How does a protein grip a surface made largely of charged side chains, small polar groups and exposed backbone? This site on a eukaryotic peptidyl-prolyl cis-trans isomerase poses that problem. A helix presents Arg89, Ile92 and Glu93, while a neighbouring loop runs from Met137 to Glu144. Polar groups here give up water when they are covered, so a binder has to offer something in return.

The target sequence: MGDQLPPGWVKNISKSTGKEYYFNTETQESRWTVPTEEEARSARSNQTSQVRASHILAKHRDSRRPSSWRQENITRSKDEALAIIEGYRKQIENGDATFEQIASKYSDCSSAHKGGDLGFFGRGQMQKAFEDVAFGMTTGEISEPFFTESGCHIVLRTG

The starting binder, a 126-residue nanobody: QVQLVESGGGLVQAGDSLRLSCAASGRTDSVKQYAWFRQAPGKEREFVAAINLVEGLTYYADSVRGRFTISKDNAKNTVNLRMNSLKSEDTAIYYCAAARRVVFRIDRMLEGMDYWGQGTQVTVSS

This is the structural model for those sequences.
């Protein structure tokens, strides 16, 4: 394989130092060290500057703020929050309810008022675990359940 | 049961556009998702595009994003695939499919389909 460099990367010579450096022809990034395959994949996935997503949140007693518009003091366990979110996923899968309907009625996030919609956001604007899920999805997909400090989520990538 | 009949295939030149249609009949009120797949000779059937009727959202394979558009015509009960900027690698038999449940992930789309059409041939010459 003629690929000591990941796709999109070429080797150049600095005019001022005479040192070899690496240039990405797609992102225009320059660096002094050879990129790894993992670093190159990360850079390509980060080319999307903004995404739009909706989510449904079930908080639990160990959530960062265990209260919501639905319940002043949330007492359910982490396992119970997961089971709740799994139930929501099944309802959506079966066509019994839309993501928006479930979010509006049952999400522990204030975004429930907008059917779970968080609008567009970039990296650095949400909790890291949430950000990574949303940016790693294709538009239209619904995530597996996952946890953040806020609780258990599912995400619908809308943009 | 749901019956799916594709039409609109044919021979075109690279760069041309083509519109495929999938006529759905029978118990179509049970369908939650429609999809298009394609199969080139000697290759596995691959996902092209889908429309989720519950959420109103569309999905596309990376190879066709920006060039192909899936839509549903409720009056005619057809699912359409408009294919722009066709390339020789788009040559394949195109299949319409339908599912009684929403399939959340693209990599599970093939196994989640309950009904299939017989396919229509699209050939793109250079």
């Amino acid at each position: 394989m003629g690929d000591q460099l990941p796709p999109g990367w070429v080797k150049n010579i600095s005019k001022s130092t005479g040192k070899e450096y690496y240039f990405n022809t797609e992102t225009q990034e320059s660096r002094w060290t050879v990129p790894t395959e993992e670093e190159a994949r990360s850079a390509r996935s980060n080319q999307t500057s903004q995404v739009r997503a909706s989510h449904i949140l079930a908080k639990h007693r160990d959530s960062r703020r265990p209260s919501s518009w639905r319940q002043e003091n949330i007492t359910r366990s982490k396992d119970e929050a997961l089971a709740i979110i799994e139930g929501y996923r099944k309802q959506i899968e079966n066509g019994d309810a839309t993501f928006e309907q479930i979010a509006s009625k049952y999400s522990d996030c204030s975004s429930a008022h907008k059917g779970g919609d968080l609008g567009f956001f970039g990296r650095g604007q949400m909790q890291k675990a949430f950000e990574d899920v949303a940016f790693g999805m294709t538009t239209g997909e619904i995530s597996e359940p996952f946890f953040t400090e806020s609780g258990c989520h599912i995400v619908l990538r809308t943009g | 049961q749901v019956q799916l009949v594709e039409s609109g295939g044919g021979l075109v030149q690279a760069g041309d556009s083509l519109r495929l249609s999938c006529a759905a009949s029978g118990r179509t009120d049970s369908v939650k998702q429609y999809a298009w797949f394609r199969q080139a000779p000697g290759k596995e059937r691959e996902f092209v595009a889908a429309i989720n009727l519950v959420e109103g959202l569309t999905y596309y394979a990376d190879s066709v994003r920006g060039r192909f558009t899936i839509s549903k015509d409720n009056a005619k009960n057809t699912v359409n695939l408009r294919m722009n900027s066709l390339k020789s690698e788009d040559t394949a038999i195109y299949y319409c499919a339908a599912a009684r449940r929403v399939v959340f992930r693209i990599d599970r789309m093939l196994e989640g389909m309950d009904y299939w059409g017989q396919g229509t041939q699209v050939t793109v010459s250079s």

Residues are numbered sequentially along each chain, without antibody-specific numbering. Every structure and outcome here is a computer prediction, and none has been measured.

At the start, the nanobody's CDR3 loop reaches from the target's helix to its Glu141 and Ile142, while CDR2 lies against the target's Thr98, Phe99 and Gly140. Each trial alters the baseline, meaning the best design so far.

Q: The binder's Val102, in CDR3, rests against the target's Glu93 and shares a backbone hydrogen bond with it. What does replacing valine 102 with arginine do?

A: The design ranks far worse, and valine stays. No reliable binding arrangement emerges, so there are no new contacts to inspect. Arginine beside glutamate looks attractive, but this position may need a compact side chain that lets the two backbones meet.

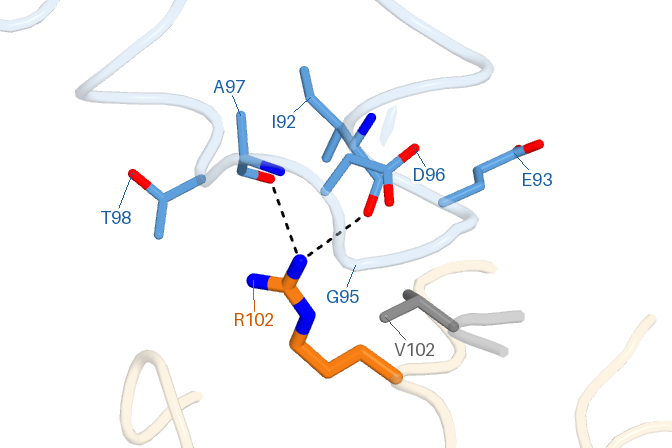
Valine 102 to arginine near Ile92, Glu93 and Gly95, with the old side chain gray, the new one orange and target residues blue. These views use one predicted model apiece and draw its polar contacts as dashes; only those that persist from model to model count as bonds in the text.

Q: The binder's Asp107, further along CDR3, makes no lasting contact with the target. What comes of changing aspartate 107 to proline?

A: This variant is predicted to bind far more tightly and becomes the baseline. Pro107 only grazes the target's Glu141, but the binder's Arg105 now lies against Met137 and Glu141. Proline restricts the backbone and may hold the loop in a useful shape. Removing a negative charge near Glu141 could also help.

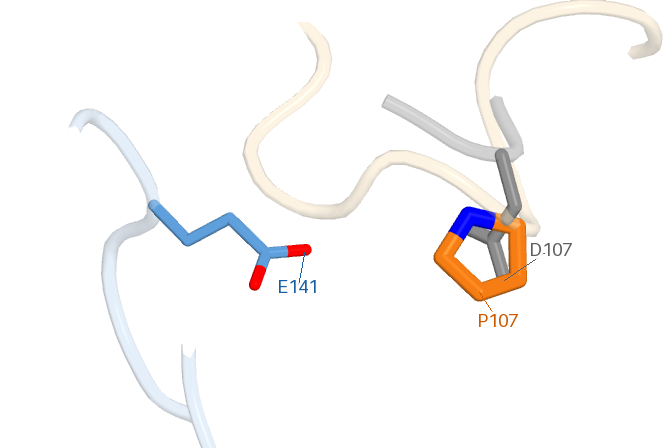
Aspartate 107 to proline, beside the target's Glu141.

Q: Val102 still meets the target's Glu93, while the binder's Phe104 touches Arg89, Ile92, Glu93 and Ile142 and bonds to the Ile142 backbone. How do valine 102 to isoleucine and phenylalanine 104 to leucine fare together?

A: The pair ranks better, and both replacements are carried forward. Both backbone hydrogen bonds survive. Leu104 no longer reaches Ile92, and the binder's Lys32 and Val54 lose their contacts with Gly95 and Thr98, respectively. The contacts do not explain the gain, and neither replacement can be credited alone.

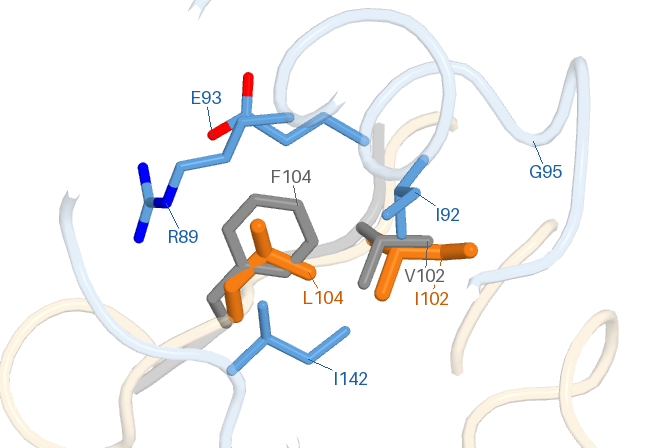
Phenylalanine 104 to leucine and valine 102 to isoleucine, with the target's Arg89, Ile92, Glu93 and Ile142.

Q: In CDR2, Glu55 touches the target's Thr98 and Phe99 and hydrogen-bonds to the Phe99 backbone, while Thr58 brushes Thr139 and Gly140. What follows from glutamate 55 to tyrosine plus threonine 58 to leucine?

A: Predicted binding weakens sharply, and both are dropped. Tyr55 keeps only Thr98, and Leu58 finds no stable partner. The binder's Leu57 also loses Leu156, and its Tyr59 stops packing against Glu141. Losing the bond to Phe99 is a plausible cause, though the two replacements share the result.

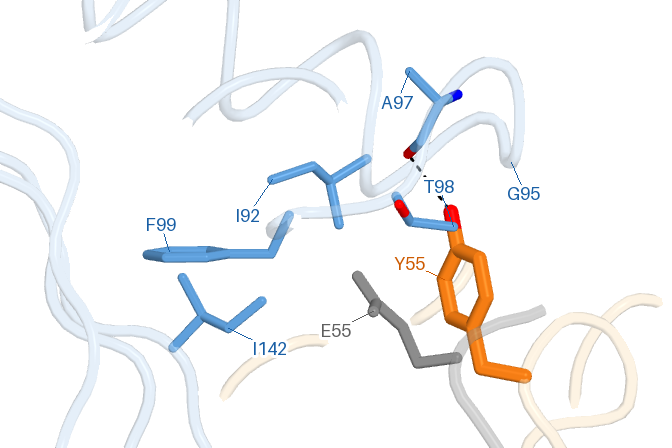
Glutamate 55 to tyrosine, near the target's Thr98 and Phe99.

Q: The binder's Ile106, in CDR3, sits against the target's Thr138 and Glu141, and its backbone hydrogen-bonds to Glu141. What about isoleucine 106 to histidine?

A: It ranks much lower, so isoleucine remains. His106 keeps the Glu141 contacts and forms a hydrogen bond to Thr138, but the binder shifts on the target. Its Tyr59 stops packing on Glu141, and its Arg105 leaves Met137. The new bond apparently cannot make up for a disturbed fit.

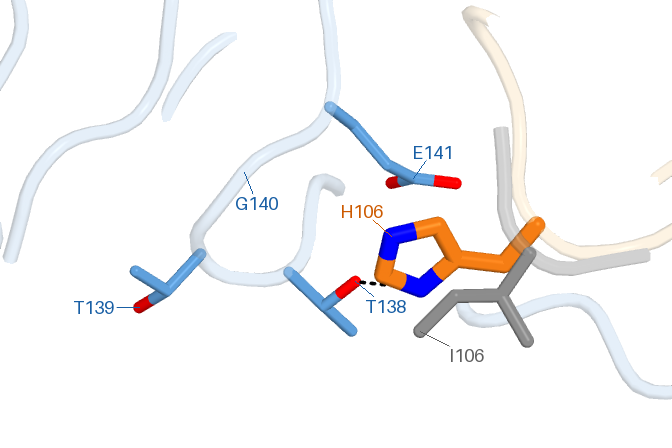
Isoleucine 106 to histidine by the target's Thr138 and Glu141, with the old binder overlaid on the new pose.

Q: With Ile106 again against the target's Thr138 and Glu141, how does isoleucine 106 to tryptophan compare?

A: The variant is predicted to bind much more weakly and is set aside. It has no dependable modelled position on the target. Tryptophan is largely hydrophobic, but its broad, rigid rings are probably too bulky for this spot.

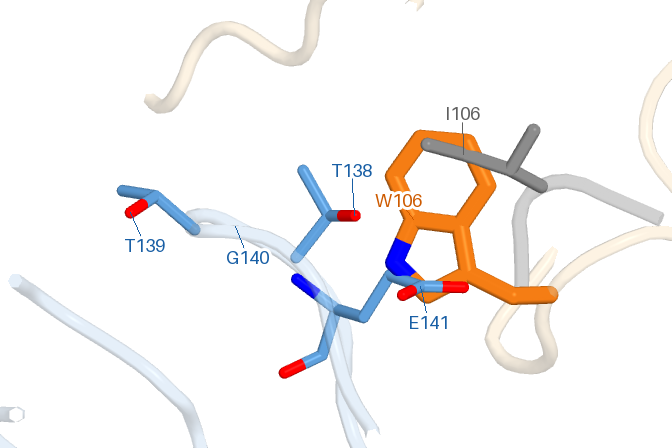
Isoleucine 106 to tryptophan by the target's Thr138 and Glu141, with the variant overlaid on the earlier pose.

Q: The binder's Arg105, in CDR3, lies against the target's Met137 and Glu141 and forms a salt bridge with the latter. What is the effect of arginine 105 to aspartate?

A: The result ranks far below the baseline, which stands. No convincing complex is predicted. Aspartate is short and brings negative charge toward the target's Glu141 and Glu144, so it likely trades attraction for repulsion.

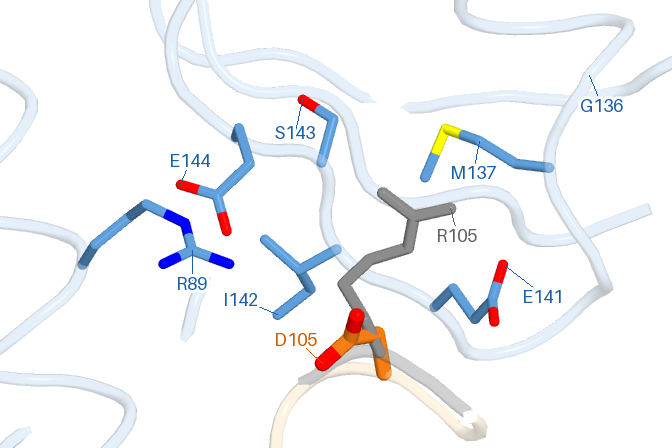
Arginine 105 to aspartate, near the target's Met137, Glu141 and Glu144.

Q: Back at Ile106, with its contacts to the target's Thr138 and Glu141, what does isoleucine 106 to methionine bring?

A: It is predicted to weaken binding, though less than either ring did, and is not kept. Met106 retains Thr138 and the backbone bond but stops packing against Glu141, while the binder's Arg105 loses Met137. Taken together, the variants suggest that isoleucine's compact, branched shape matters beyond being hydrophobic.

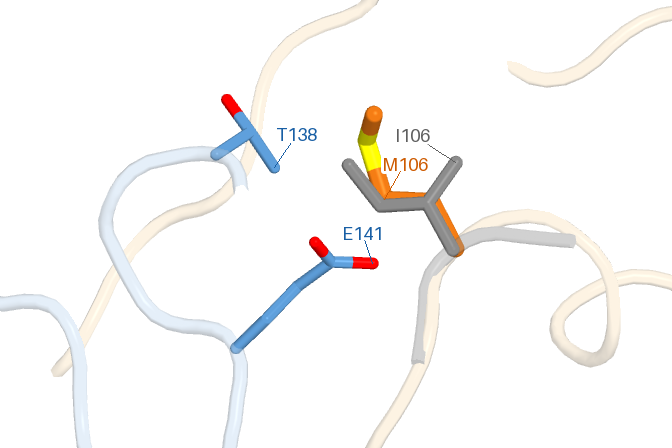
Isoleucine 106 to methionine, with the target's Thr138 and Glu141.

Q: Arg105 supplies both contact with the target's Met137 and a charge pair with Glu141. Where does arginine 105 to tyrosine lead?

A: To a design that ranks far worse, so arginine stays. The binder's placement is too uncertain to read contacts from. Tyrosine offers plenty of surface, but it cannot form the salt bridge, and its stiff ring may fit poorly.

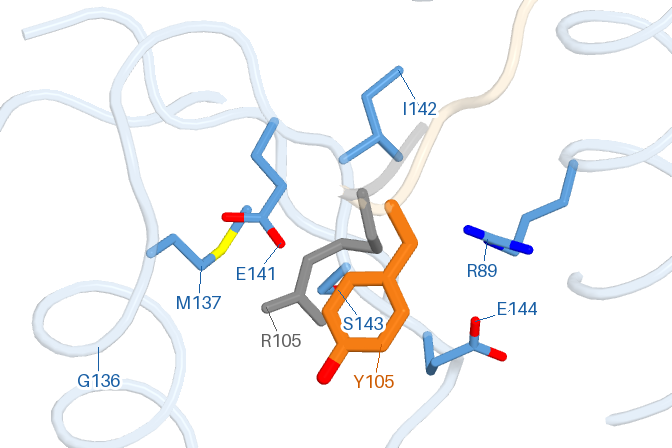
Arginine 105 to tyrosine, near the target's Met137, Glu141 and Glu144.

Q: Starting from the same Arg105 contacts with the target's Met137 and Glu141, what happens with arginine 105 to lysine?

A: Lysine ranks lower and is discarded, although the drop is smaller than for aspartate or tyrosine. Lys105 touches Glu141 but has neither the salt bridge nor the Met137 contact. Positive charge alone seems insufficient, and arginine's reach and flat, hydrogen-bonding tip probably count too.

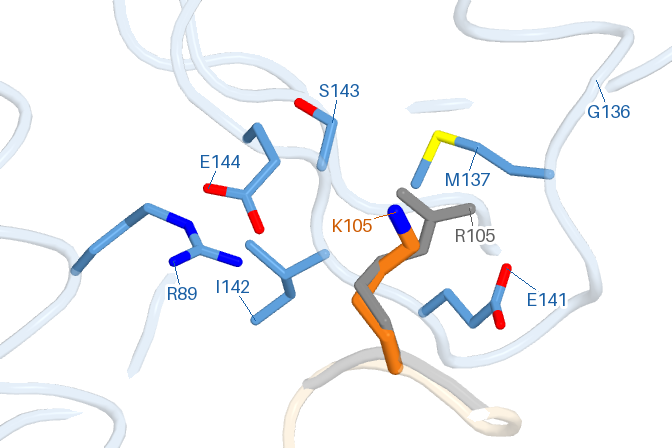
Arginine 105 to lysine, near the target's Met137, Glu141 and Glu144.

Q: The binder's Glu55 touches the target's Thr98 and Phe99 and bonds to the Phe99 backbone. How does glutamate 55 to histidine turn out?

A: Binding is predicted to be weaker, and glutamate is retained. His55 keeps Thr98 and now touches and hydrogen-bonds to the target's Glu100, but it gives up Phe99. A carboxylate is a good acceptor for a backbone NH, which may be what both histidine and tyrosine fail to reproduce.

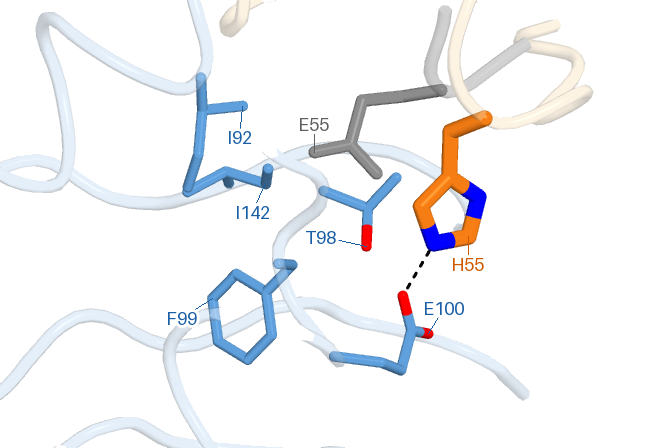
Glutamate 55 to histidine, with the target's Thr98, Phe99 and Glu100.

Q: The binder's Ile102 rests on the target's Glu93, their backbones hydrogen-bonded. What does isoleucine 102 to glycine do?

A: The design ranks much worse, leaving the baseline unchanged. No trustworthy binding arrangement is found. Glycine could make the same backbone bond in principle, but it removes the packing and loosens the loop. Given the arginine result, this position seems to suit a modest, branched hydrophobic residue.

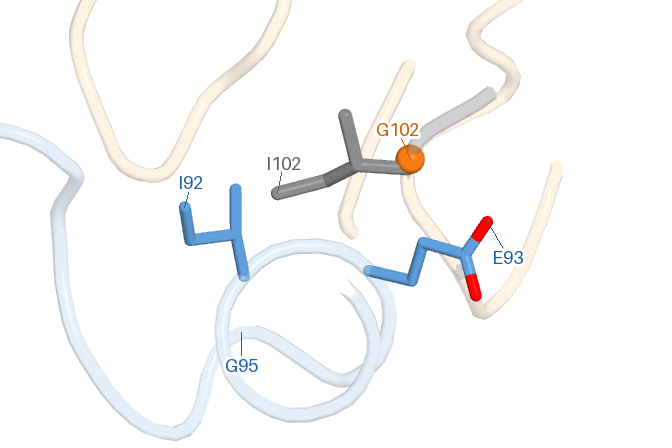
Isoleucine 102 to glycine by the target's Ile92, Glu93 and Gly95, with the variant overlaid on the earlier pose.

Q: In CDR2, Tyr59 lies against the target's Gly140 and Glu141 and hydrogen-bonds to the Gly140 backbone. What comes of tyrosine 59 to isoleucine?

A: This replacement is predicted to strengthen binding and joins the baseline. Ile59 touches both residues without the hydrogen bond, and the binder's Leu57 loses Leu156. Meanwhile Arg65, in the nanobody's framework, gains hydrogen bonds to the target's Thr138 and the Thr139 backbone. The smaller side chain may let the framework approach this loop.

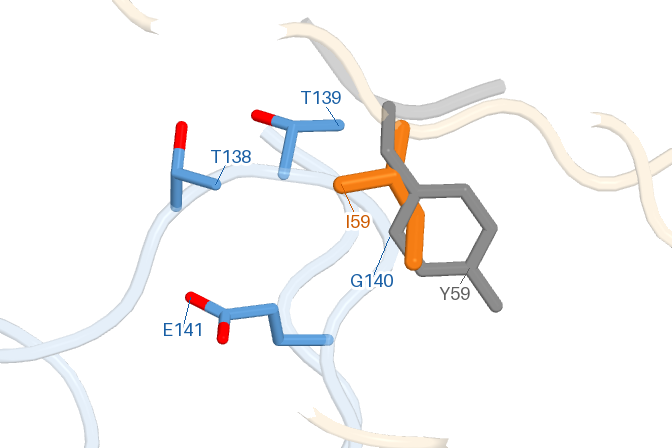
Tyrosine 59 to isoleucine, along the target's Thr138, Thr139, Gly140 and Glu141.

Q: In CDR3, Arg101 packs and forms a salt bridge with the target's Glu93 and hydrogen-bonds to Asn94. Leu104 touches Arg89, Glu93 and Ile142, bonding to the Ile142 backbone. What about arginine 101 to serine with leucine 104 to threonine?

A: The combination ranks worse, and neither is kept. Ser101 scarcely reaches Glu93. Thr104 keeps its Ile142 contacts and adds hydrogen bonds to Arg89 and the Ile142 backbone, but leaves Glu93. The binder's Leu57 trades Gly140 for Leu156, and its Arg65 loses Thr139. The weakened hold on Glu93 may be responsible, though the trial cannot separate the replacements.

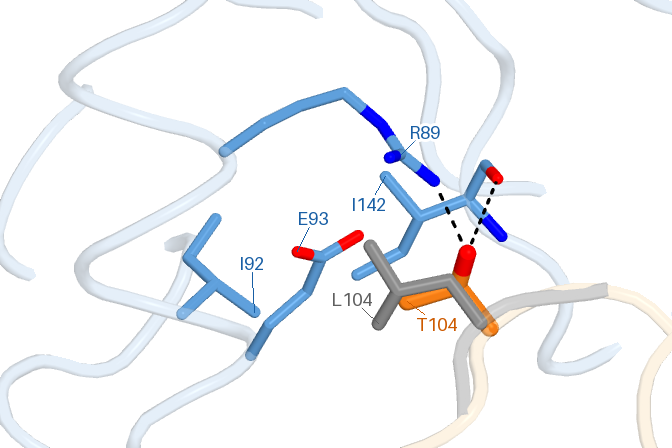
Leucine 104 to threonine, with the target's Arg89, Ile92, Glu93 and Ile142.

Q: In this baseline, Arg105 touches the target's Met137 and Glu141 and forms salt bridges with both Glu141 and Glu144. How does arginine 105 to threonine fare?

A: It is predicted to bind more weakly, so arginine remains. Thr105 only skims Arg89, Glu141 and Ile142. The binder's Arg65 loses both hydrogen bonds, its Leu57 moves from Gly140 to Leu156, and its Ile106 regains Thr138. A short, neutral side chain presumably cannot replace arginine's hold on the two glutamates.

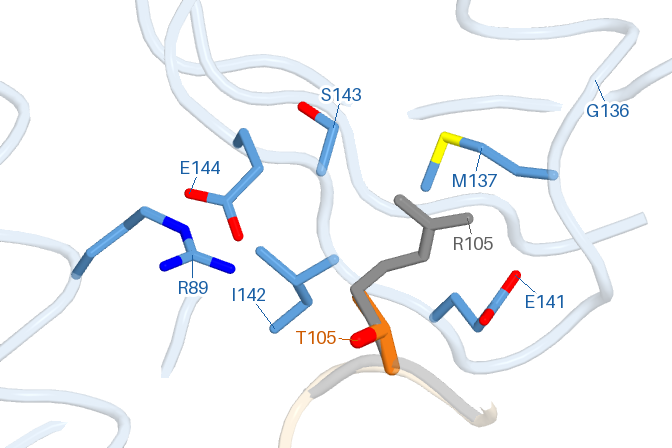
Arginine 105 to threonine, near the target's Arg89, Glu141, Ile142 and Glu144.

The best design overall carries four replacements: tyrosine 59 to isoleucine, valine 102 to isoleucine, phenylalanine 104 to leucine and aspartate 107 to proline. It ranks far better than the start, and its interface is predicted with confidence.

The final sequence: QVQLVESGGGLVQAGDSLRLSCAASGRTDSVKQYAWFRQAPGKEREFVAAINLVEGLTIYADSVRGRFTISKDNAKNTVNLRMNSLKSEDTAIYYCAAARRIVLRIPRMLEGMDYWGQGTQVTVSS

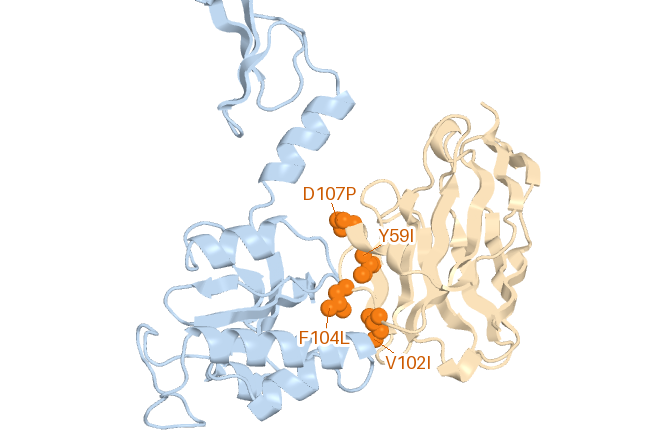
The whole final complex, with the target pale blue, the binder pale orange and side chains that differ from the start shown as orange spheres.

For this target, the predictions favor a CDR3 that pairs arginines with glutamates: the binder's Arg105 with the target's Glu141 and Glu144, and probably Arg101 with Glu93. They favor branched hydrophobic residues at binder positions 102, 104 and 106, whose backbones bond to Glu93, Ile142 and Glu141, respectively, followed by proline at 107. Outside CDR3, they favor isoleucine at 59, with Arg65 reaching the target's Thr138 and Thr139. Glutamate is preferred at 55, although in the final model it touches only Thr98.

The predictions argue against arginine or glycine at 102, rings or methionine at 106, histidine at 55, and giving up arginine at 105, especially for aspartate or tyrosine. A new hydrogen bond is no guarantee of progress here, since the favored designs preserve the close fit between the binder's loop and the target's backbone.